The starting design is a 72-residue minibinder that lays two helices against its target, an antitoxin SocA-like Panacea domain-containing protein from Lactococcus.

Target sequence: MSDFNVQKPISVANFIIDYAQKTGKTVSNLQLQKIMYFTQGAFLIKYGTPLLDGKFSRWQYGPVMKEVYLTFKTYGSSPILNLATSSNDSNDLFNINKASLVSKESVNNDGAFEYLKRIISKLIDIRPWDLVDFSHQQDVWYKYQIQILKHEAPDYNNEDIKEACKGYSYLWELN

Starting design: MLTKEDKRLIRFAIYALYSLSEKVSGEMTEDDRIQLDQDIDYLEEFIREHPDSPNRPLFLSILAFLKRIRSM

Here is the predicted structure of the unmutated complex.
Amino acid sequence: MSDFNVQKPISVANFIIDYAQKTGKTVSNLQLQKIMYFTQGAFLIKYGTPLLDGKFSRWQYGPVMKEVYLTFKTYGSSPILNLATSSNDSNDLFNINKASLVSKESVNNDGAFEYLKRIISKLIDIRPWDLVDFSHQQDVWYKYQIQILKHEAPDYNNEDIKEACKGYSYLWELN
Amino acid sequence: MLTKEDKRLIRFAIYALYSLSEKVSGEMTEDDRIQLDQDIDYLEEFIREHPDSPNRPLFLSILAFLKRIRSM
Repeated sequence: MSDFNVQKPISVANFIIDYAQKTGKTVSNLQLQKIMYFTQGAFLIKYGTPLLDGKFSRWQYGPVMKEVYLTFKTYGSSPILNLATSSNDSNDLFNINKASLVSKESVNNDGAFEYLKRIISKLIDIRPWDLVDFSHQQDVWYKYQIQILKHEAPDYNNEDIKEACKGYSYLWELN
Repeated sequence: MLTKEDKRLIRFAIYALYSLSEKVSGEMTEDDRIQLDQDIDYLEEFIREHPDSPNRPLFLSILAFLKRIRSM
């Protein structure tokens, strides 16, 4: 049941951006962070194993994966237009600009890959500010408000994400 | 009168100002500056998407103040 490969956060981010482009939709950095958060929750609930190899921080506008936020920060609040390139190929200067995307092969589990596509297809149609409001209503964010204001809140752990997102499965599982 | 969206914006602006007041001016960490940048970006987006808000002058004043703090 949990025999899928954990994915790099940038590869999942690129997958979401690519999906938006191919379906005539836009995605902002704010929206991207929330889609990634609820996707992680969905995977923790269904498979007991995280999809994303990284941690979410508790920021003022909800959960944020800092590495991904900083990668796309130059877009500000505007739609993201370009995929992020991976530096993992920096040993080969000819490949330094290749984008890394999640694929059926990288996940190595067709069911998990199809589930990822389904989750993204549902979440991308939710208003970004509604996703923010949903994350703010979760106790795992709300109970840290003072620490969040001071920029001193701890990162989410996976159990926090799993338990909090159980009440929100309708966002990606219902029509 | 304040709409639900106006109250959300005011809350976000107050939270940004409050967090800065807790971090004595002149001692902002890099993480503080990154999150201040996020506050500014999202306040700009909110203002842009609500051009008819009767509280727009107040929101622009808050934005200007945050930008001044960022440049300190």

On binder helix 1, R8 forms a salt bridge with target D133, F12 lies against target Y61, W129 and H136, and Y15 and Y18 meet target L149. On helix 2, I34, Q35 and Q38 gather around target W59, Y42 rests on target L30 and Y61, and D31 and D37 pair with target K66 and K73. All structures and binding effects described here, however plausible, are computed rather than measured. Each design is compared with the parent sequence, meaning the best one so far.

## Design 1: Q35->R + E49->L

Q35->R + E49->L is predicted to stabilize the complex. On helix 2, R35 keeps glutamine's contacts with target W59 and H151, while L49 gives up glutamate's faint touch on target W129. Arginine's flat, charged tip may suit those rings, but the contacts do not reveal which mutation helps. Both are carried into the parent sequence.

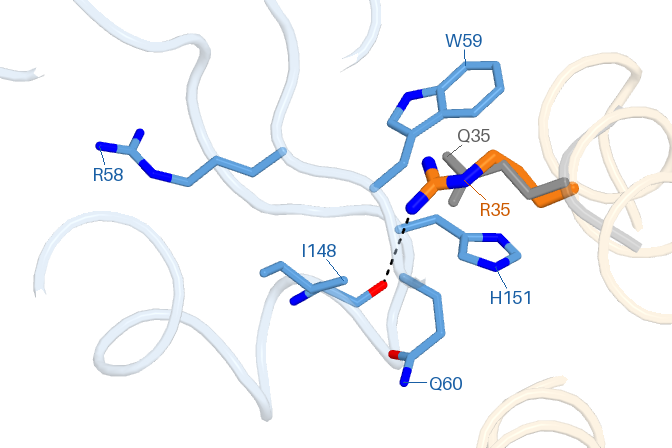
Q35->R beside target W59 and H151, with the old side chain gray, the new one orange and target residues blue. Here and below, any dashes link polar atoms that lie close in one sampled model; the description keeps to bonds found in a majority of the models.

## Design 2: Y15->M + F46->Y

The Y15->M + F46->Y variant is expected to bind about as strongly as the parent sequence. M15, on helix 1, still lies against target Q60 and L149, and Y46, on helix 2, still meets target W129. Both seem to supply comparable packing surface, and neither is kept.

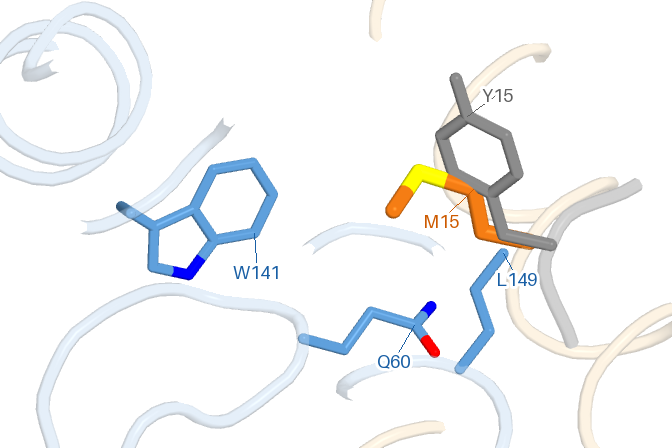
Y15->M beside target Q60, W141 and L149.

## Design 3: R8->N + E45->R

With R8->N + E45->R, the modelled interface is worse than that of the parent sequence. The short, neutral N8 loses the salt bridge to target D133 and only grazes the surface. On helix 2, R45 stays against target S77 and adds a hydrogen bond to its backbone. Either the lost pairing or the charge reversal at 45 could outweigh that bond.

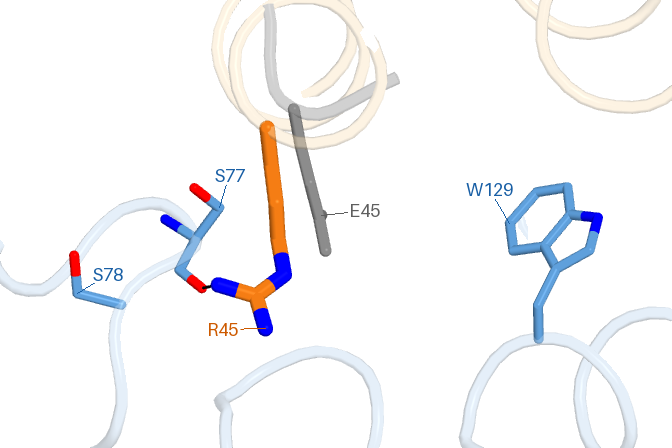
E45->R near target S77, S78 and W129.

## Design 4: D37->P + F46->T

D37->P + F46->T greatly hurts predicted binding. P37 loses the salt bridge to target K73 and only brushes target Y69, while the small T46 no longer reaches target W129. Several helix 1 contacts also disappear. Proline cannot donate a helical backbone hydrogen bond, so a disturbed helix 2 may compound the loss of aromatic packing.

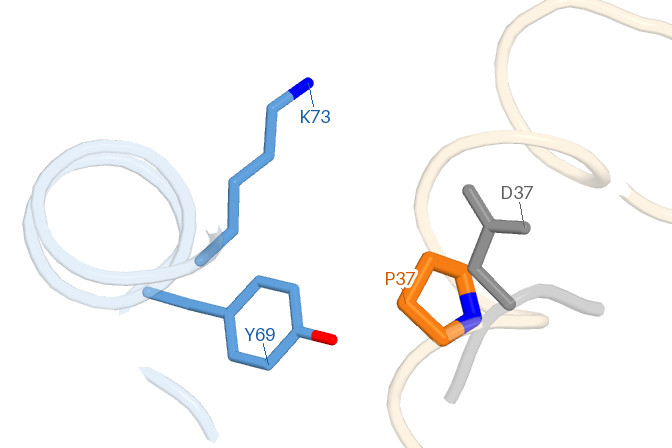
D37->P beside target Y69 and K73.

## Design 5: R35->K + Y42->R

R35->K + Y42->R destabilizes the modelled complex. K35 still touches target W59 and H151, and R42 keeps tyrosine's neighbours, target L30, Y61 and W129, so the contacts alone do not explain the drop. A charge may sit poorly in that largely nonpolar patch, or lysine may cover rings less well than arginine.

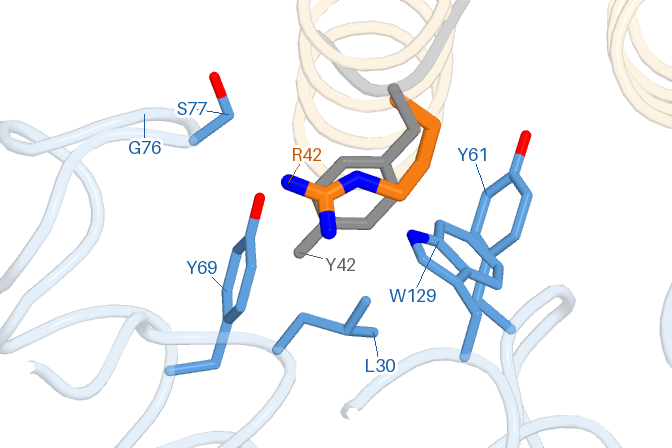
Y42->R among target L30, Y61, Y69 and W129.

## Design 6: D39->N + R48->Q

In the D39->N + R48->Q variant, predicted binding roughly matches that of the parent sequence. On helix 2, N39 preserves aspartate's shape and hydrogen bond to target Y61, and adds one to target Q60. The shorter Q48 loses arginine's hydrogen bond to target S77. These changes may cancel or may each matter little, and the parent sequence stays.

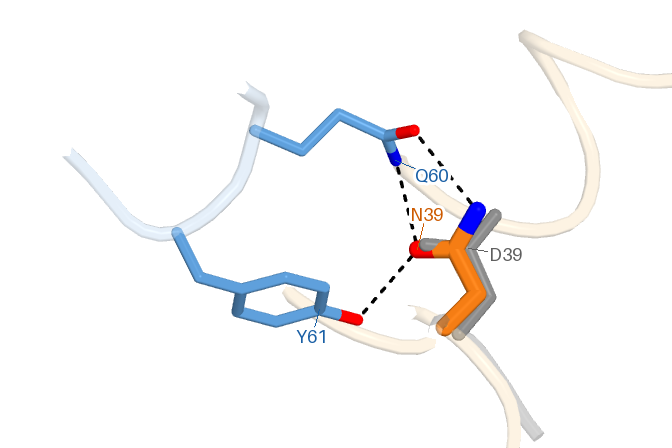
D39->N beside target Q60 and Y61.

## Design 7: R35->K + F46->V

The computed interface for R35->K + F46->V falls below that of the parent sequence. The partners are unchanged: target W59 and H151 for K35, and target W129 for V46. Both mutations remove a flat group that can lie against tryptophan, a possible cost. K35 has now appeared in two poorer designs, though never alone.

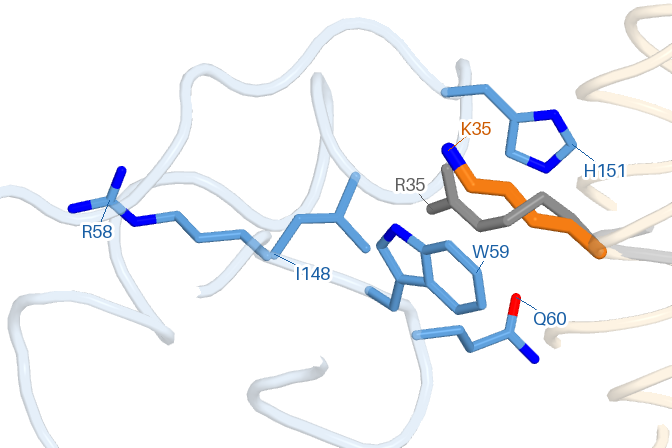
R35->K near target W59, Q60 and H151.

## Design 8: R8->Q + E45->Q

R8->Q + E45->Q leaves the predicted stability of the complex about unchanged. Q8 trades the salt bridge with target D133 for a faint contact, and Q45 stays against target S77. That bridge therefore looks dispensable, which casts suspicion on R45 in design 3, although the residue at 8 also differs. Neither mutation is kept.

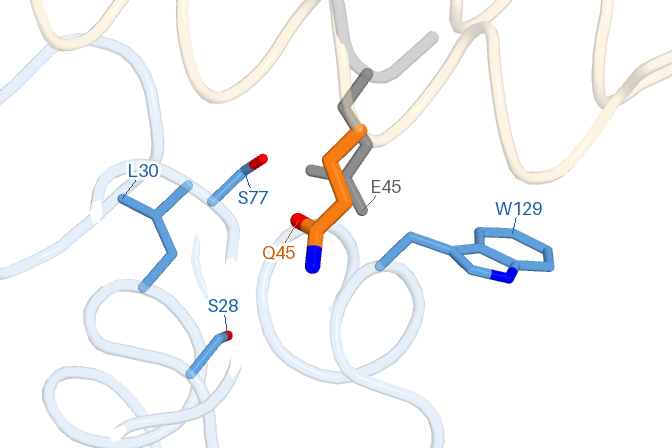
E45->Q near target S28, L30 and S77.

## Design 9: D39->W + D41->T

D39->W + D41->T is predicted to hurt binding severely. W39 lies against target Q60 and Y61, hydrogen bonding to the latter through backbone, and T41, also on helix 2, extends its contact from target G76 to S77. Binder Y15 loses its contact with target Q60, suggesting that the bulky tryptophan crowds a site suited to a small polar group.

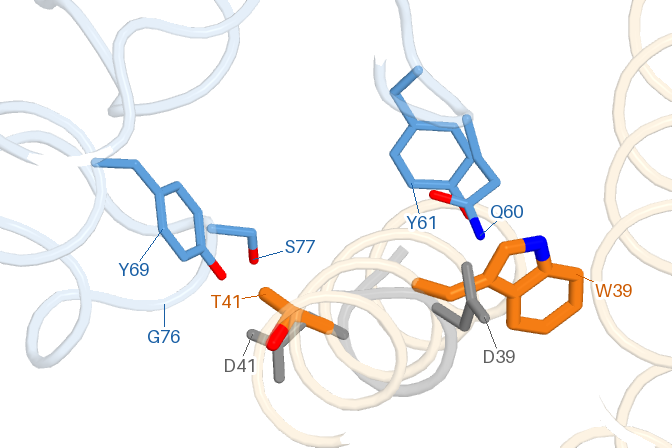
D39->W + D41->T with target Q60, Y61, G76 and S77.

## Design 10: I34->K + R35->M

I34->K + R35->M strongly destabilizes the computed complex. I34 nestles among target W59, Y69 and L70, whereas K34 finds no lasting partner. M35 keeps target H151 but shifts from W59 to Q60, and binder D31 loses its salt bridge to target K66. Withdrawing two side chains from the hydrophobic patch around target W59 is a likely cause.

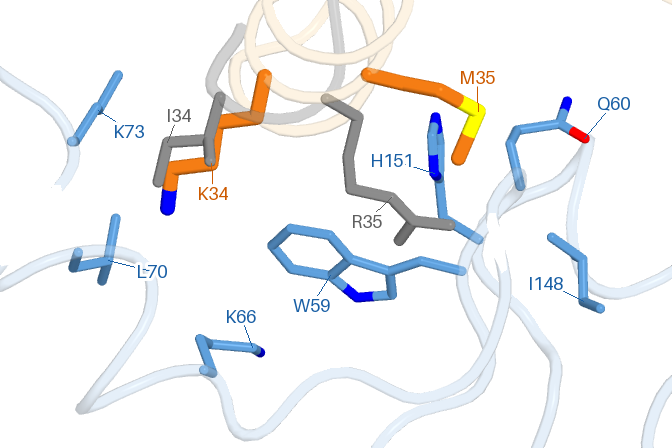
I34->K + R35->M near target W59, Q60, L70 and H151.

## Design 11: D32->E + D39->V

The D32->E + D39->V variant is expected to bind more weakly than the parent sequence. On helix 2, E32 still touches target H151 and V39 still touches target Y61, but both hydrogen bonds are gone. Glutamate's extra carbon may misplace its carboxylate, and valine's side chain has no polar atom to offer.

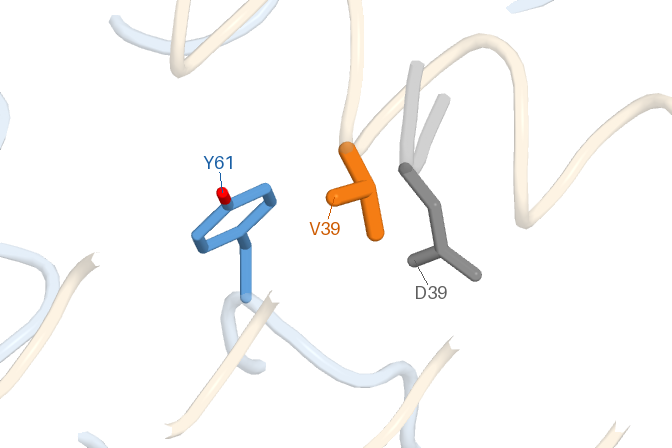
D39->V beside target Y61.

## Design 12: D6->E + Y15->D

For D6->E + Y15->D, the modelled interface is about equal to that of the parent sequence. Position 6, on helix 1, has no persistent target contact either way. D15 stays against target L149 and replaces tyrosine's packing against target Q60 with a hydrogen bond. As in design 2, the ring seems unnecessary. The parent sequence is retained.

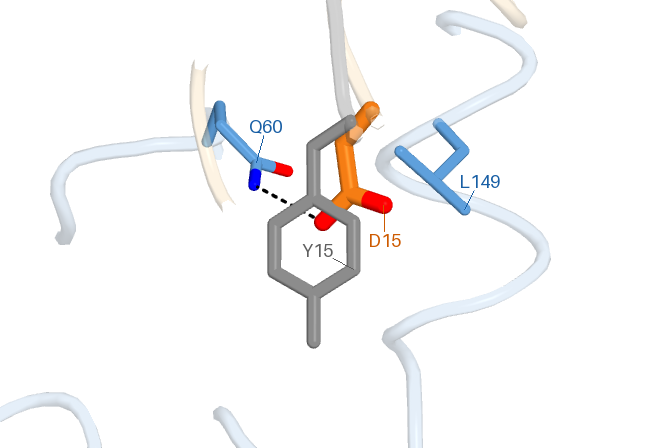
Y15->D beside target Q60 and L149.

## Design 13: Y15->I + D37->E

Y15->I + D37->E greatly helps predicted binding. Locally, contacts shrink: I15 keeps target Q60 but leaves L149, and E37 loses the salt bridge to target K73, merely skimming Y69. Elsewhere, binder I14 now meets target L149, binder Y18 reaches target K150, and binder Y42 hydrogen bonds to the backbone of target L30, although binder S19 loses its bond to the backbone of target L149.

The compact isoleucine may let the helices settle into a better fit, but its effect cannot be separated from that of E37. Both mutations join the parent sequence.

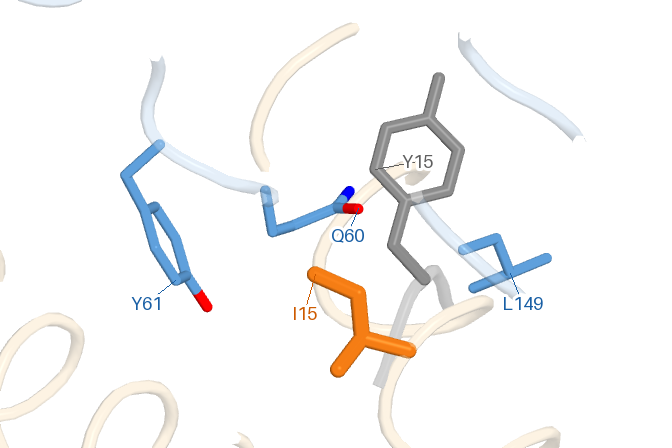
Y15->I near target Q60, Y61 and L149.

## Design 14: I15->Y + D39->T

I15->Y + D39->T is predicted to destabilize the complex sharply relative to the new parent sequence. Y15 leaves target Q60 for Y61, H136, W141 and L149, and hydrogen bonds to target Q145. Meanwhile, binder R11 loses its own bond to that glutamine, and binder I14 loses target L149. T39 keeps the hydrogen bond to target Y61. Tyrosine may gain contacts at its neighbours' expense, though threonine, a poor helix former, could also contribute.

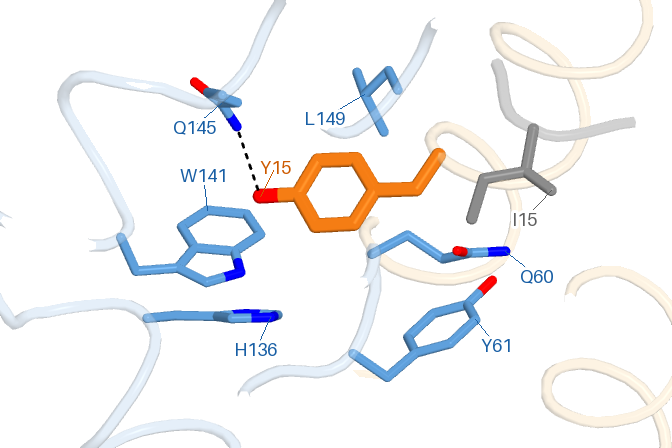
I15->Y among target Y61, H136, W141, Q145 and L149.

## Design 15: R35->M + E45->M

In the R35->M + E45->M variant, computed binding is far weaker than in the parent sequence. M35 retains target W59 and H151 but lacks arginine's charge. M45 keeps target L30, exchanges S77 for P128 and loses the hydrogen bond to target S28. Helix 1 contacts also rearrange. Nonpolar packing seems a poor substitute for polar chemistry at one or both positions.

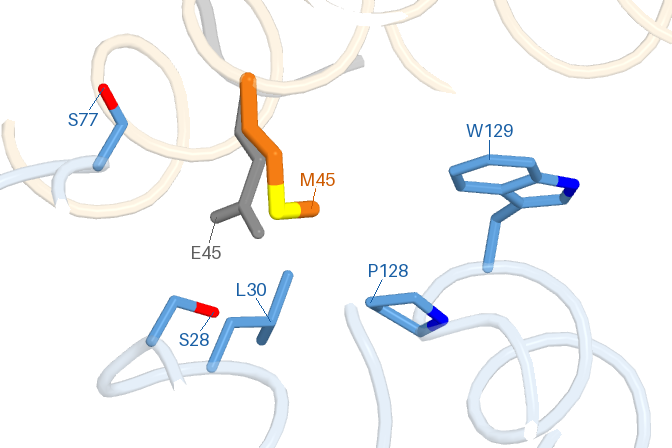
E45->M near target S28, L30, S77 and P128.

## Design 16: Y18->F + R35->G

The predicted interface for Y18->F + R35->G is worse than that of the parent sequence. F18, on helix 1, keeps target L149 and K150 without the hydroxyl. G35 loses target W59 and scarcely reaches H151. Glycine is the likelier cause, since it removes the side chain and tends to loosen helices.

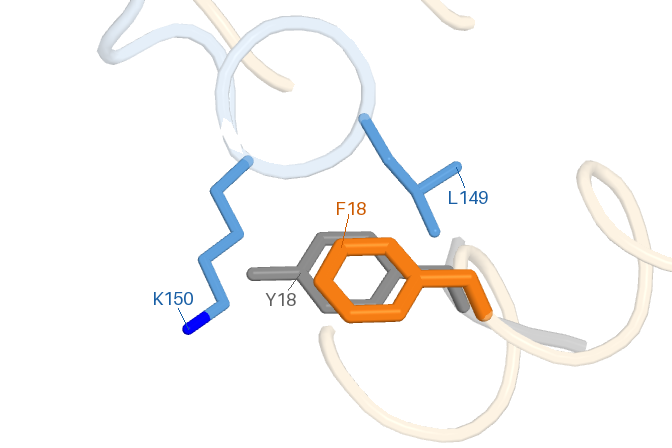
Y18->F beside target L149 and K150.

## What this target wants

The best overall is design 13, which carries Y15->I + Q35->R + D37->E + E49->L. It is predicted to bind far better than the start, and its interface is modelled with confidence.

Final sequence: MLTKEDKRLIRFAIIALYSLSEKVSGEMTEDDRIRLEQDIDYLEEFIRLHPDSPNRPLFLSILAFLKRIRSM

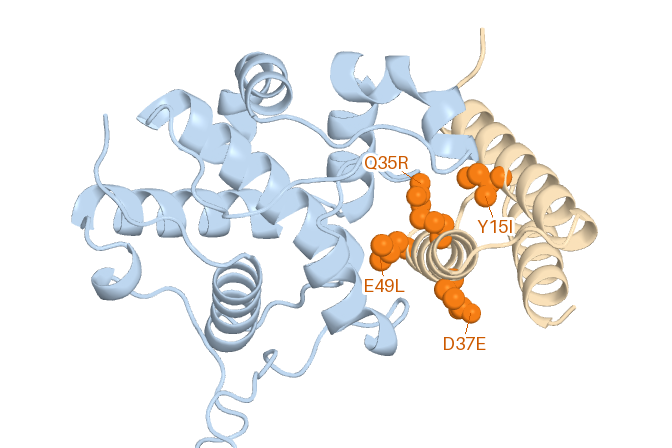
The whole final complex, with the target pale blue, the binder pale orange and side chains that differ from the start as orange spheres.

Because the mutations come in pairs, preferences at single positions remain inferences. The predictions favor a helix 2 that covers the target's aromatic residues: hydrophobic I34 and arginine at 35 around target W59, tyrosine at 42 against target L30 and Y61, and an aromatic ring at 46 on target W129. They also favor well-fitted polar groups, namely aspartate at 32 for target H151, aspartate or asparagine at 39 for target Y61, and glutamate or glutamine at 45 near target S77. On helix 1, they favor isoleucine at 15, in combination with E37 on helix 2, while binder I14 and Y18 cover target L149.

The predictions argue against proline or glycine within helix 2, positive charge at 34, 42 or 45, bulky or beta-branched residues at 39, and small residues at 46. The salt bridges from binder positions 8 and 37 appear expendable, and extra contacts at one position do not ensure a better predicted interface.